Interviewer: The binder covers a patch of a plasmid stabilization protein from the Parcubacteria group, where the end of a helix, a long loop and a strand present hydrophobic side chains, with charged ones nearby.

The target, possibly one domain of the protein, is: MHRKLLFLHLSENDAREIAAYIADDNPTAAQRFRAAFGETTELLLRMPHIGSLRVSGKLALEDIRVVPVKDFERYFIFYRPIDEDIEIVRVLHGARDYASPF

The starting binder, a 66-residue minibinder, is: DMQKEFDEVWKKIKAAKKAGDEKKALEFILESGKLAKKYAKDFPAGSYEARLLLQGYKDALKAAAQ

Predicted structure:
């Protein structure tokens, strides 16, 4: 059975906005970010529980895990393993408090 | 085969949590951490993958200590 990436609408916008932000200064780095993001999500498909578990205090936020984006480690992927799939919840800069937006 | 071993341990963790068996859940979380430490050796030291796996081991030890 193949695992699938399921992007929540906010997470697609998150990744697009980050790539655009990087591209304002360095279009080549933005392309590298997209590739690194893809490599990171491929790792999640192979090892869904590799990311650190985040405890937010709410049941609805249980099982949210976090990994840094490979090579762009100030950016973090928040995701949830659901049955056989990986749900990408948000992609955020690491300087923010992430418990509230969920 | 690494993927299969992790999947099996995580099924045990989910089942223990669903049953309310906190002691068993912590035991299986520790098992997952030991597995992560084992597989970290398959990657270059300091690599992205090795660091994530070793962090998983560290997290499991913290959980078991409580």
């Amino acid at each position: 059975m193949h695992r699938k990436l399921l992007f929540l609408h906010l997470s697609e916008n998150d990744a697009r906005e980050i790539a655009a932000y990087i591209a304002d200064d360095n279009p080549t780095a933005a392309q590298r970010f997209r590739a690194a993001f893809g490599e990171t999500t491929e790792l999640l498909l192979r090892m869904p529980h590799i990311g650190s578990l985040r405890v937010s205090g709410k049941l609805a936020l249980e099982d949210i895990r976090v990994v840094p984006v490979k090579d762009f480690e100030r950016y973090f992927i928040f995701y949830r393993p659901i049955d056989e799939d990986i749900e990408i919840v948000r992609v955020l800069h690491g300087a923010r408090d992430y418990a509230s937006p969920f | 085969d690494m993927q299969k071993e992790f999947d099996e341990v995580w099924k045990k963790i989910k089942a223990a949590k669903k049953a309310g068996d906190e002691k068993k859940a912590l035991e299986f979380i520790l098992e997952s951490g030991k597995l992560a430490k084992k597989y970290a050796k398959d990657f270059p030291a300091g690599s992205y993958e090795a660091r994530l796996l070793l962090q998983g081991y560290k997290d499991a030890l913290k959980a078991a200590a409580q």

How do they meet?

Designer: Mostly through the binder's third helix, which lies against target L43, I50, V67 and P68, while its first helix reaches target M47 and H49. All structures and binding outcomes here are computed predictions, not measurements.

Interviewer: What is the verdict on Y48K?

Designer: Strongly detrimental, by prediction. Binder Y48, in the third helix, rests against target L43, P68 and K70 and hydrogen-bonds to the backbone of P68. With lysine, no reliable bound arrangement emerges. It offers no flat ring, and its charge may be unwelcome beside target K70.

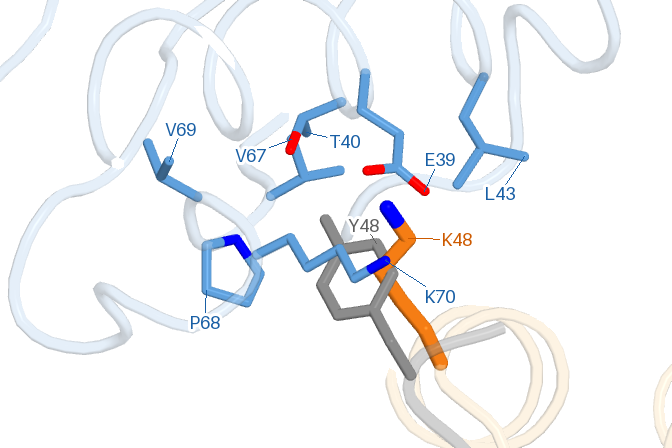
Y48K near target L43, P68 and K70, with the old side chain gray, the new one orange and target residues blue. In every panel, a dashed line is a polar contact in that particular model; the discussion ignores those that don't recur across predictions.

Interviewer: Should Y48M be considered a downgrade from the best design so far?

Designer: Yes, a large predicted downgrade. The tyrosine's contacts again give way to an uncertain placement of the binder. Methionine is hydrophobic and uncharged, so a greasy but flexible chain apparently cannot stand in for the ring.

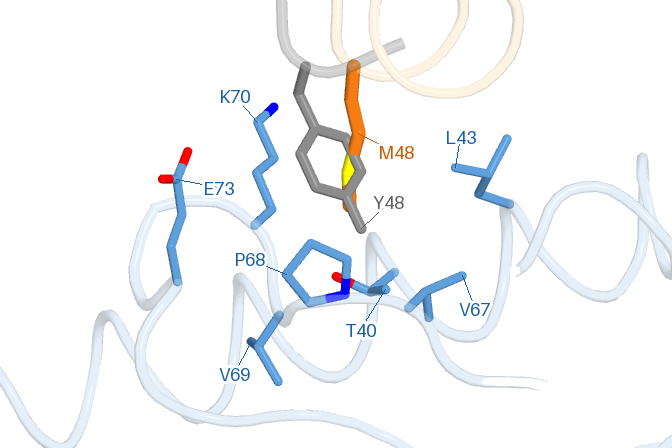
Y48M with target L43, P68 and K70.

Interviewer: Would W10L hurt how this binder sticks to the target?

Designer: Yes, it's predicted to hurt. Binder W10, in the first helix, leans on target H49. Leucine still touches that histidine, but probably covers it less well than the broad indole ring does.

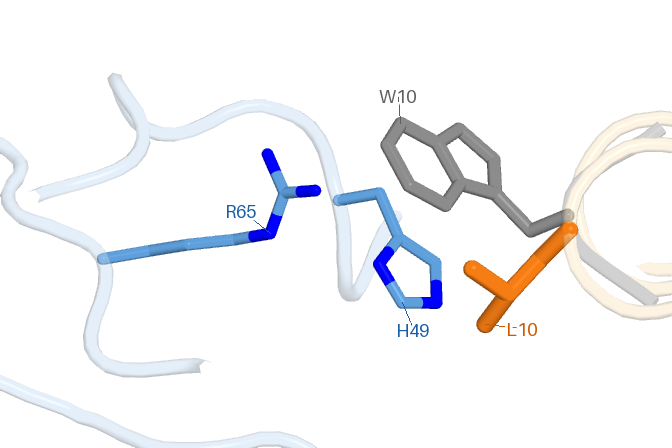
W10L with target H49 and R65.

Interviewer: How does K14P change affinity for the target?

Designer: It's expected to lower it. Neither residue keeps a lasting contact with the target. Proline lacks the backbone NH that a helix needs, so it may distort the first helix, which carries binder W10.

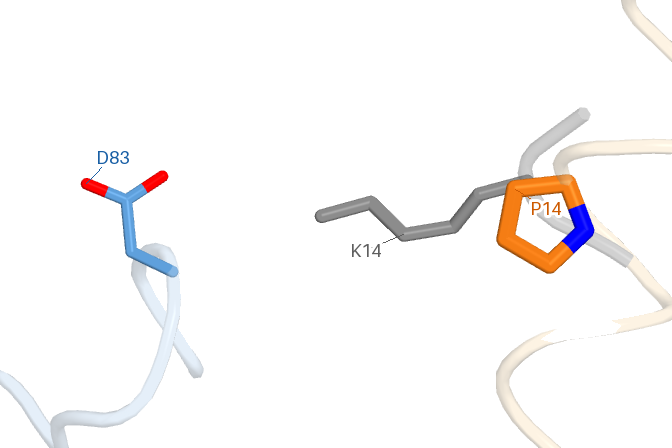
K14P with target D83.

Interviewer: Does L52E weaken binding?

Designer: No, predicted binding looks unaffected, and the leucine stays. Binder L52, in the third helix, sits against target I50, V67 and P68. Glutamate loses V67 but keeps the others, perhaps by laying its methylene groups on them while its charge reaches water.

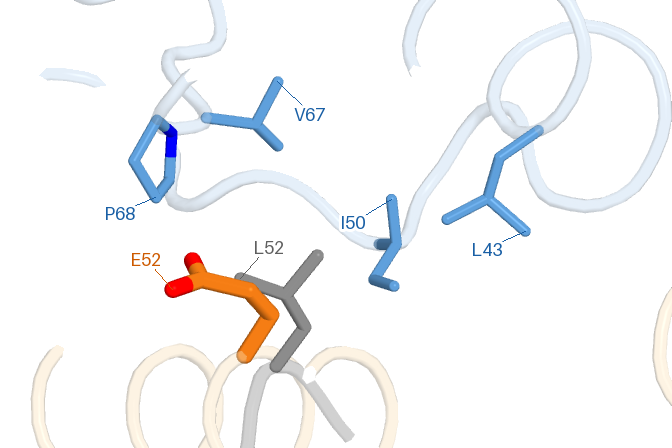
L52E with target I50, V67 and P68.

Interviewer: And the verdict on F6K?

Designer: Detrimental in the prediction. Binder F6, in the first helix, has no consistent target contact, whereas lysine lies against target H49. That gain doesn't explain the decline. Possibly the phenylalanine helps hold the binder's own helices together.

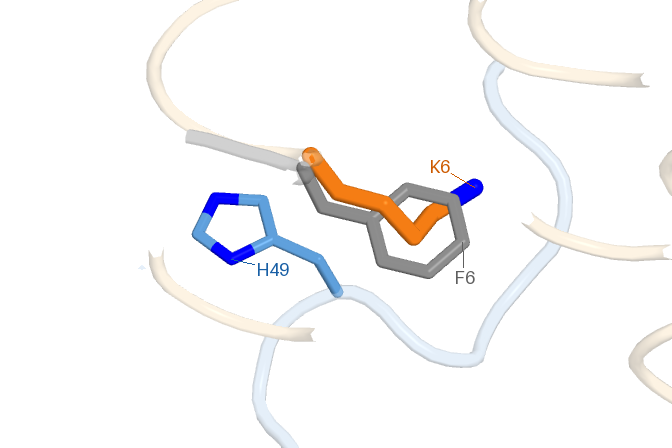
F6K with target H49, the old binder laid onto the new pose.

Interviewer: Is the K11E mutant a downgrade?

Designer: No, a predicted upgrade, and it becomes the best design so far. Neither residue at this first-helix position holds on to the target. Elsewhere, binder D59 now nestles against target S52, its hydrogen-bond partner. The charge reversal might steady the helix among its many lysines, but the contacts give no direct explanation.

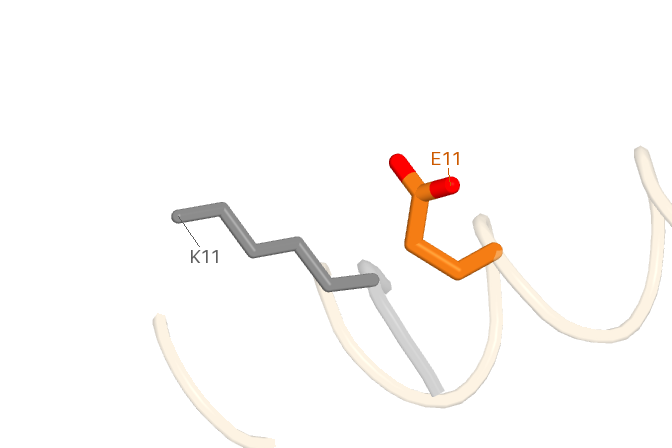
K11E, with no target residue close enough to be drawn.

Interviewer: With K11E in place, would Y48Q hurt binding?

Designer: Yes, it's predicted to hurt. Glutamine keeps the tyrosine's contacts with target L43 and K70 and hydrogen-bonds to T40, but loses P68 entirely. The surroundings shift too: binder Q3 hydrogen-bonds to the backbone of target R46, binder E49 forms a salt bridge with R46 while leaving target I50, and binder L53 meets target M47. These gains seemingly cannot repay the loss of the ring.

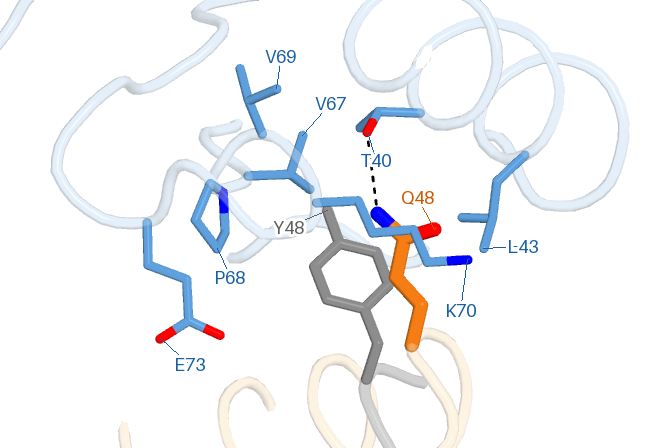
Y48Q with target T40, L43, P68 and K70.

Interviewer: What does Y48I do to affinity?

Designer: It's predicted to lower it sharply, and the binder has no dependable position on the target. Isoleucine is short and branched close to the backbone, so it probably cannot span target L43, P68 and K70 as tyrosine does.

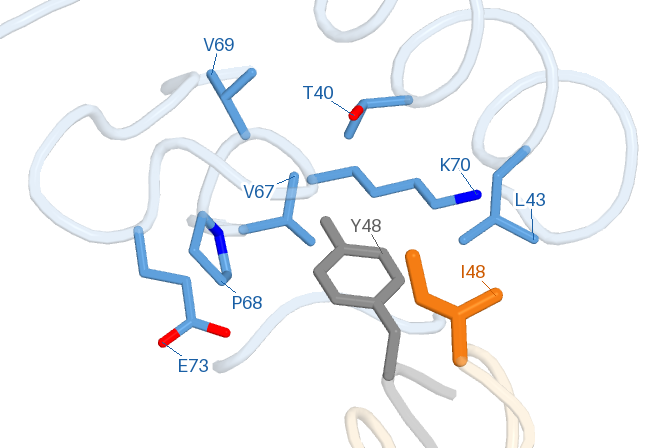
Y48I with target L43, P68 and K70.

Interviewer: Does I29V weaken binding?

Designer: Yes, in the prediction it does. Binder I29, in the second helix, touches target L53, and valine, one carbon smaller, no longer holds that contact. Binder Q3 gains contact with target P48, but binder K17 loses its salt bridge to target D63, and binder D59 and A63 lose their packing against target S52 and V55. The small gap may loosen this whole side of the interface.

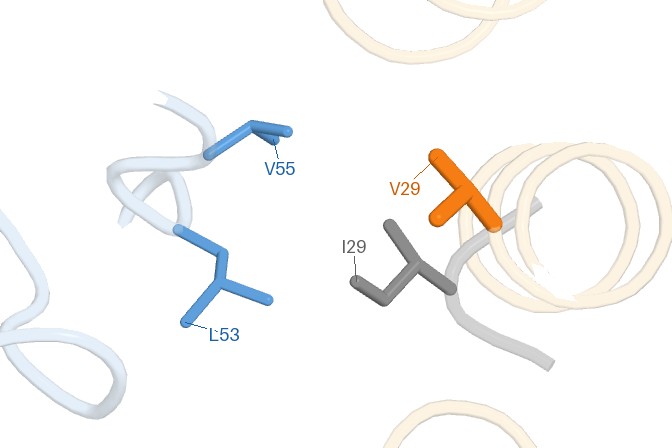
I29V with target L53 and V55.

Interviewer: Your verdict on Y48F?

Designer: Predicted to be neutral, so tyrosine stays. Phenylalanine cannot make the hydrogen bond to the target P68 backbone, yet it still lies against L43, P68 and K70, and also touches T40. This suggests that the aromatic ring matters much more than the hydroxyl.

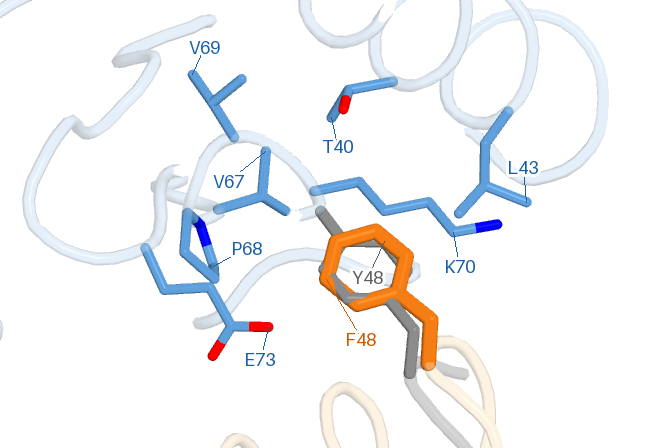
Y48F with target T40, L43, P68 and K70.

Interviewer: Should we count R51K as a downgrade?

Designer: Yes, a predicted downgrade. Binder R51, in the third helix, forms a salt bridge with target E73. Lysine keeps the charge but, perhaps because it is shorter, finds no stable partner on the target. This mutant alone cannot show that the lost bridge causes the decline.

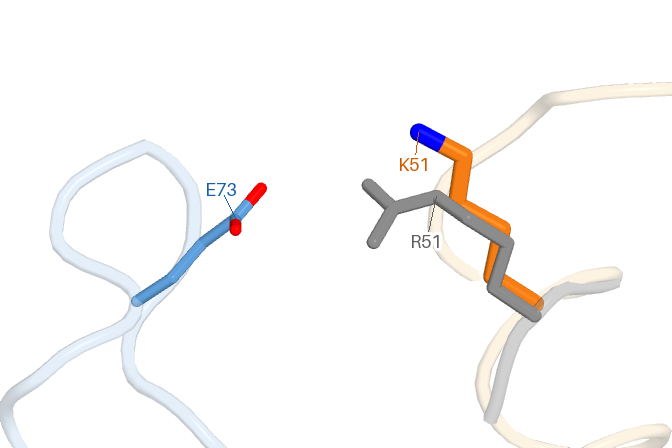
R51K with target E73.

Interviewer: Would Y48N hurt the binder's hold?

Designer: Yes, it's predicted to hurt badly, leaving no trustworthy model of the complex. Asparagine is small and polar, and presumably covers little of the surface that tyrosine occupies across target L43, P68 and K70.

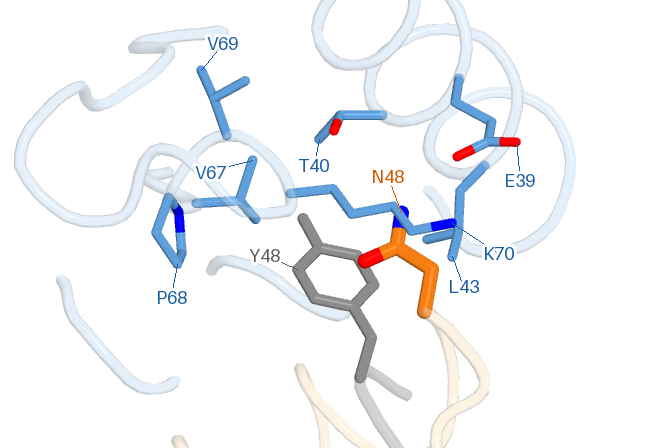
Y48N with target L43, P68 and K70.

Interviewer: How does Q3N affect affinity?

Designer: It's expected to raise it, and it joins K11E in the best design so far. Binder Q3, near the start of the first helix, only grazes target R3 and the stretch from R46 to H49. Asparagine makes a definite hydrogen bond to the R46 backbone, possibly because the shorter chain positions its amide more firmly. The gain comes even though binder Y48 loses its packing against target P68, keeping the hydrogen bond.

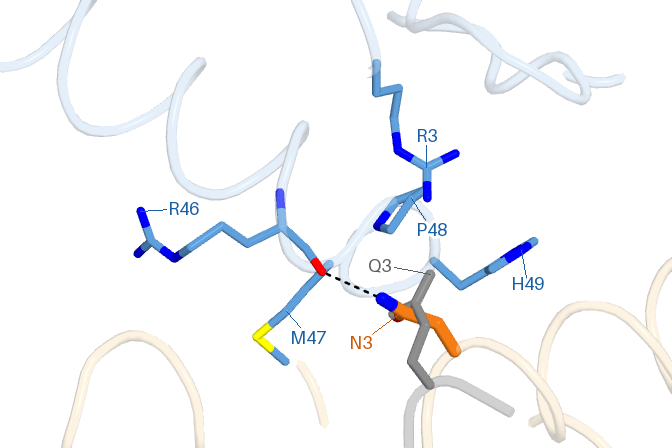
Q3N with target R46, M47, P48 and H49.

Interviewer: Does G56N weaken binding?

Designer: No, it strengthens predicted binding and is carried forward with K11E+Q3N. Binder G56, in the third helix, just brushes target S52. Asparagine rests against S52 and hydrogen-bonds to the backbone of target H49, I50 and G51. Its amide can both donate and accept, which probably suits the exposed backbone of this loop. Meanwhile, binder K17 moves a backbone hydrogen bond from target A60 to L59.

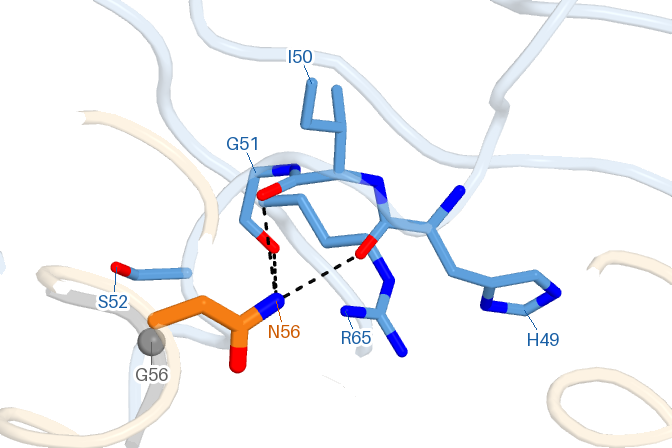
G56N with target H49, I50, G51 and S52.

Interviewer: What's the verdict on R51L?

Designer: Neutral by prediction, so arginine stays. Leucine gives up the salt bridge to target E73 and makes no lasting target contact. Binder Q55 now touches target R96, and binder K17 switches back from target L59 to A60. So the bridge looks dispensable, at least with N3 and N56 present. The contacts don't settle why lysine fares worse in the earlier design.

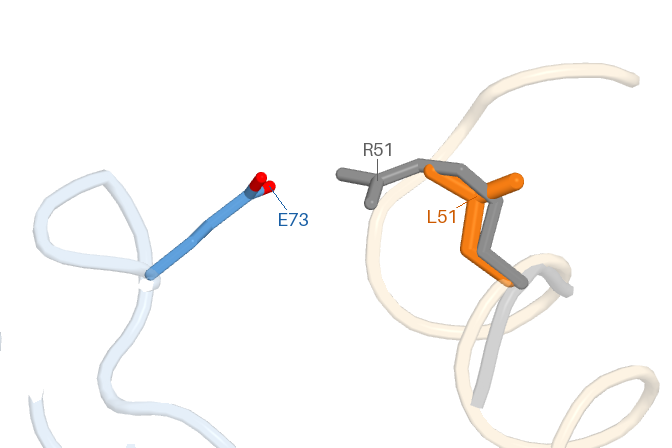
R51L with target E73.

Interviewer: Is L52R a downgrade from the best design so far?

Designer: No, essentially a lateral move in the prediction, and it isn't kept. Like glutamate, arginine retains target I50 and P68 and loses V67. Binder I29 gains contact with target V55, binder N56 stops resting on target S52, and binder K17 trades target L59 for A60. Since either charge is tolerated, the nonpolar stem of the side chain is probably what counts.

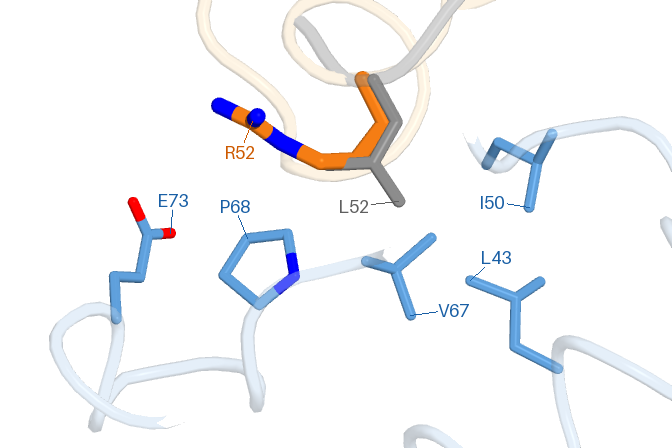
L52R with target I50, V67 and P68.

Interviewer: Which design comes out best overall?

Designer: The one carrying Q3N+K11E+G56N, which is predicted to bind far better than the start, with a confidently modelled interface.

Its sequence is: DMNKEFDEVWEKIKAAKKAGDEKKALEFILESGKLAKKYAKDFPAGSYEARLLLQNYKDALKAAAQ

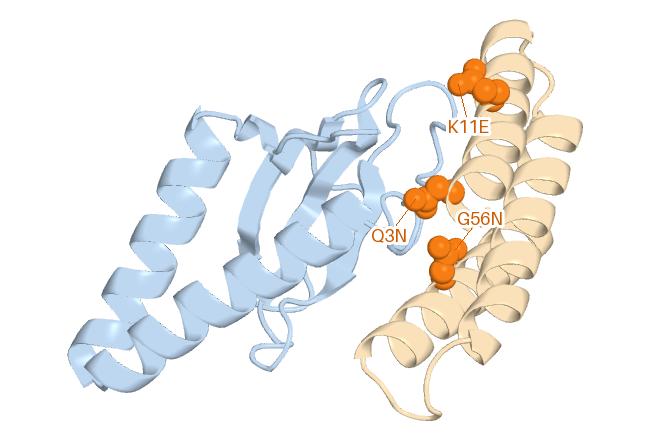
The whole final complex, with the target pale blue, the binder pale orange and the side chains that differ from the start as orange spheres.

Interviewer: What does this target want from a binder?

Designer: The predictions favor an aromatic ring at binder position 48, tyrosine or phenylalanine, lying against target L43 and K70 beside P68. Every non-aromatic replacement tried there does worse, most of them much worse.

They also favor asparagine at binder positions 3 and 56, where the amides hydrogen-bond to the target backbone at R46 and from H49 to G51. Hydrophobic bulk helps too: tryptophan at binder position 10, which in the final model touches target H49, L53 and D63, and isoleucine at 29, against target L53. Phenylalanine is preferred to lysine at 6, and glutamate to lysine at 11, though contacts don't clearly explain either.

Binder position 52 is more forgiving, accepting leucine, glutamate or arginine over target I50 and P68. Position 51 takes arginine or leucine, so pairing with target E73 appears optional. Going by these predictions, avoid lysine at 51, proline within the first helix, trimming the side chains at 10 or 29 and, above all, losing the ring at 48.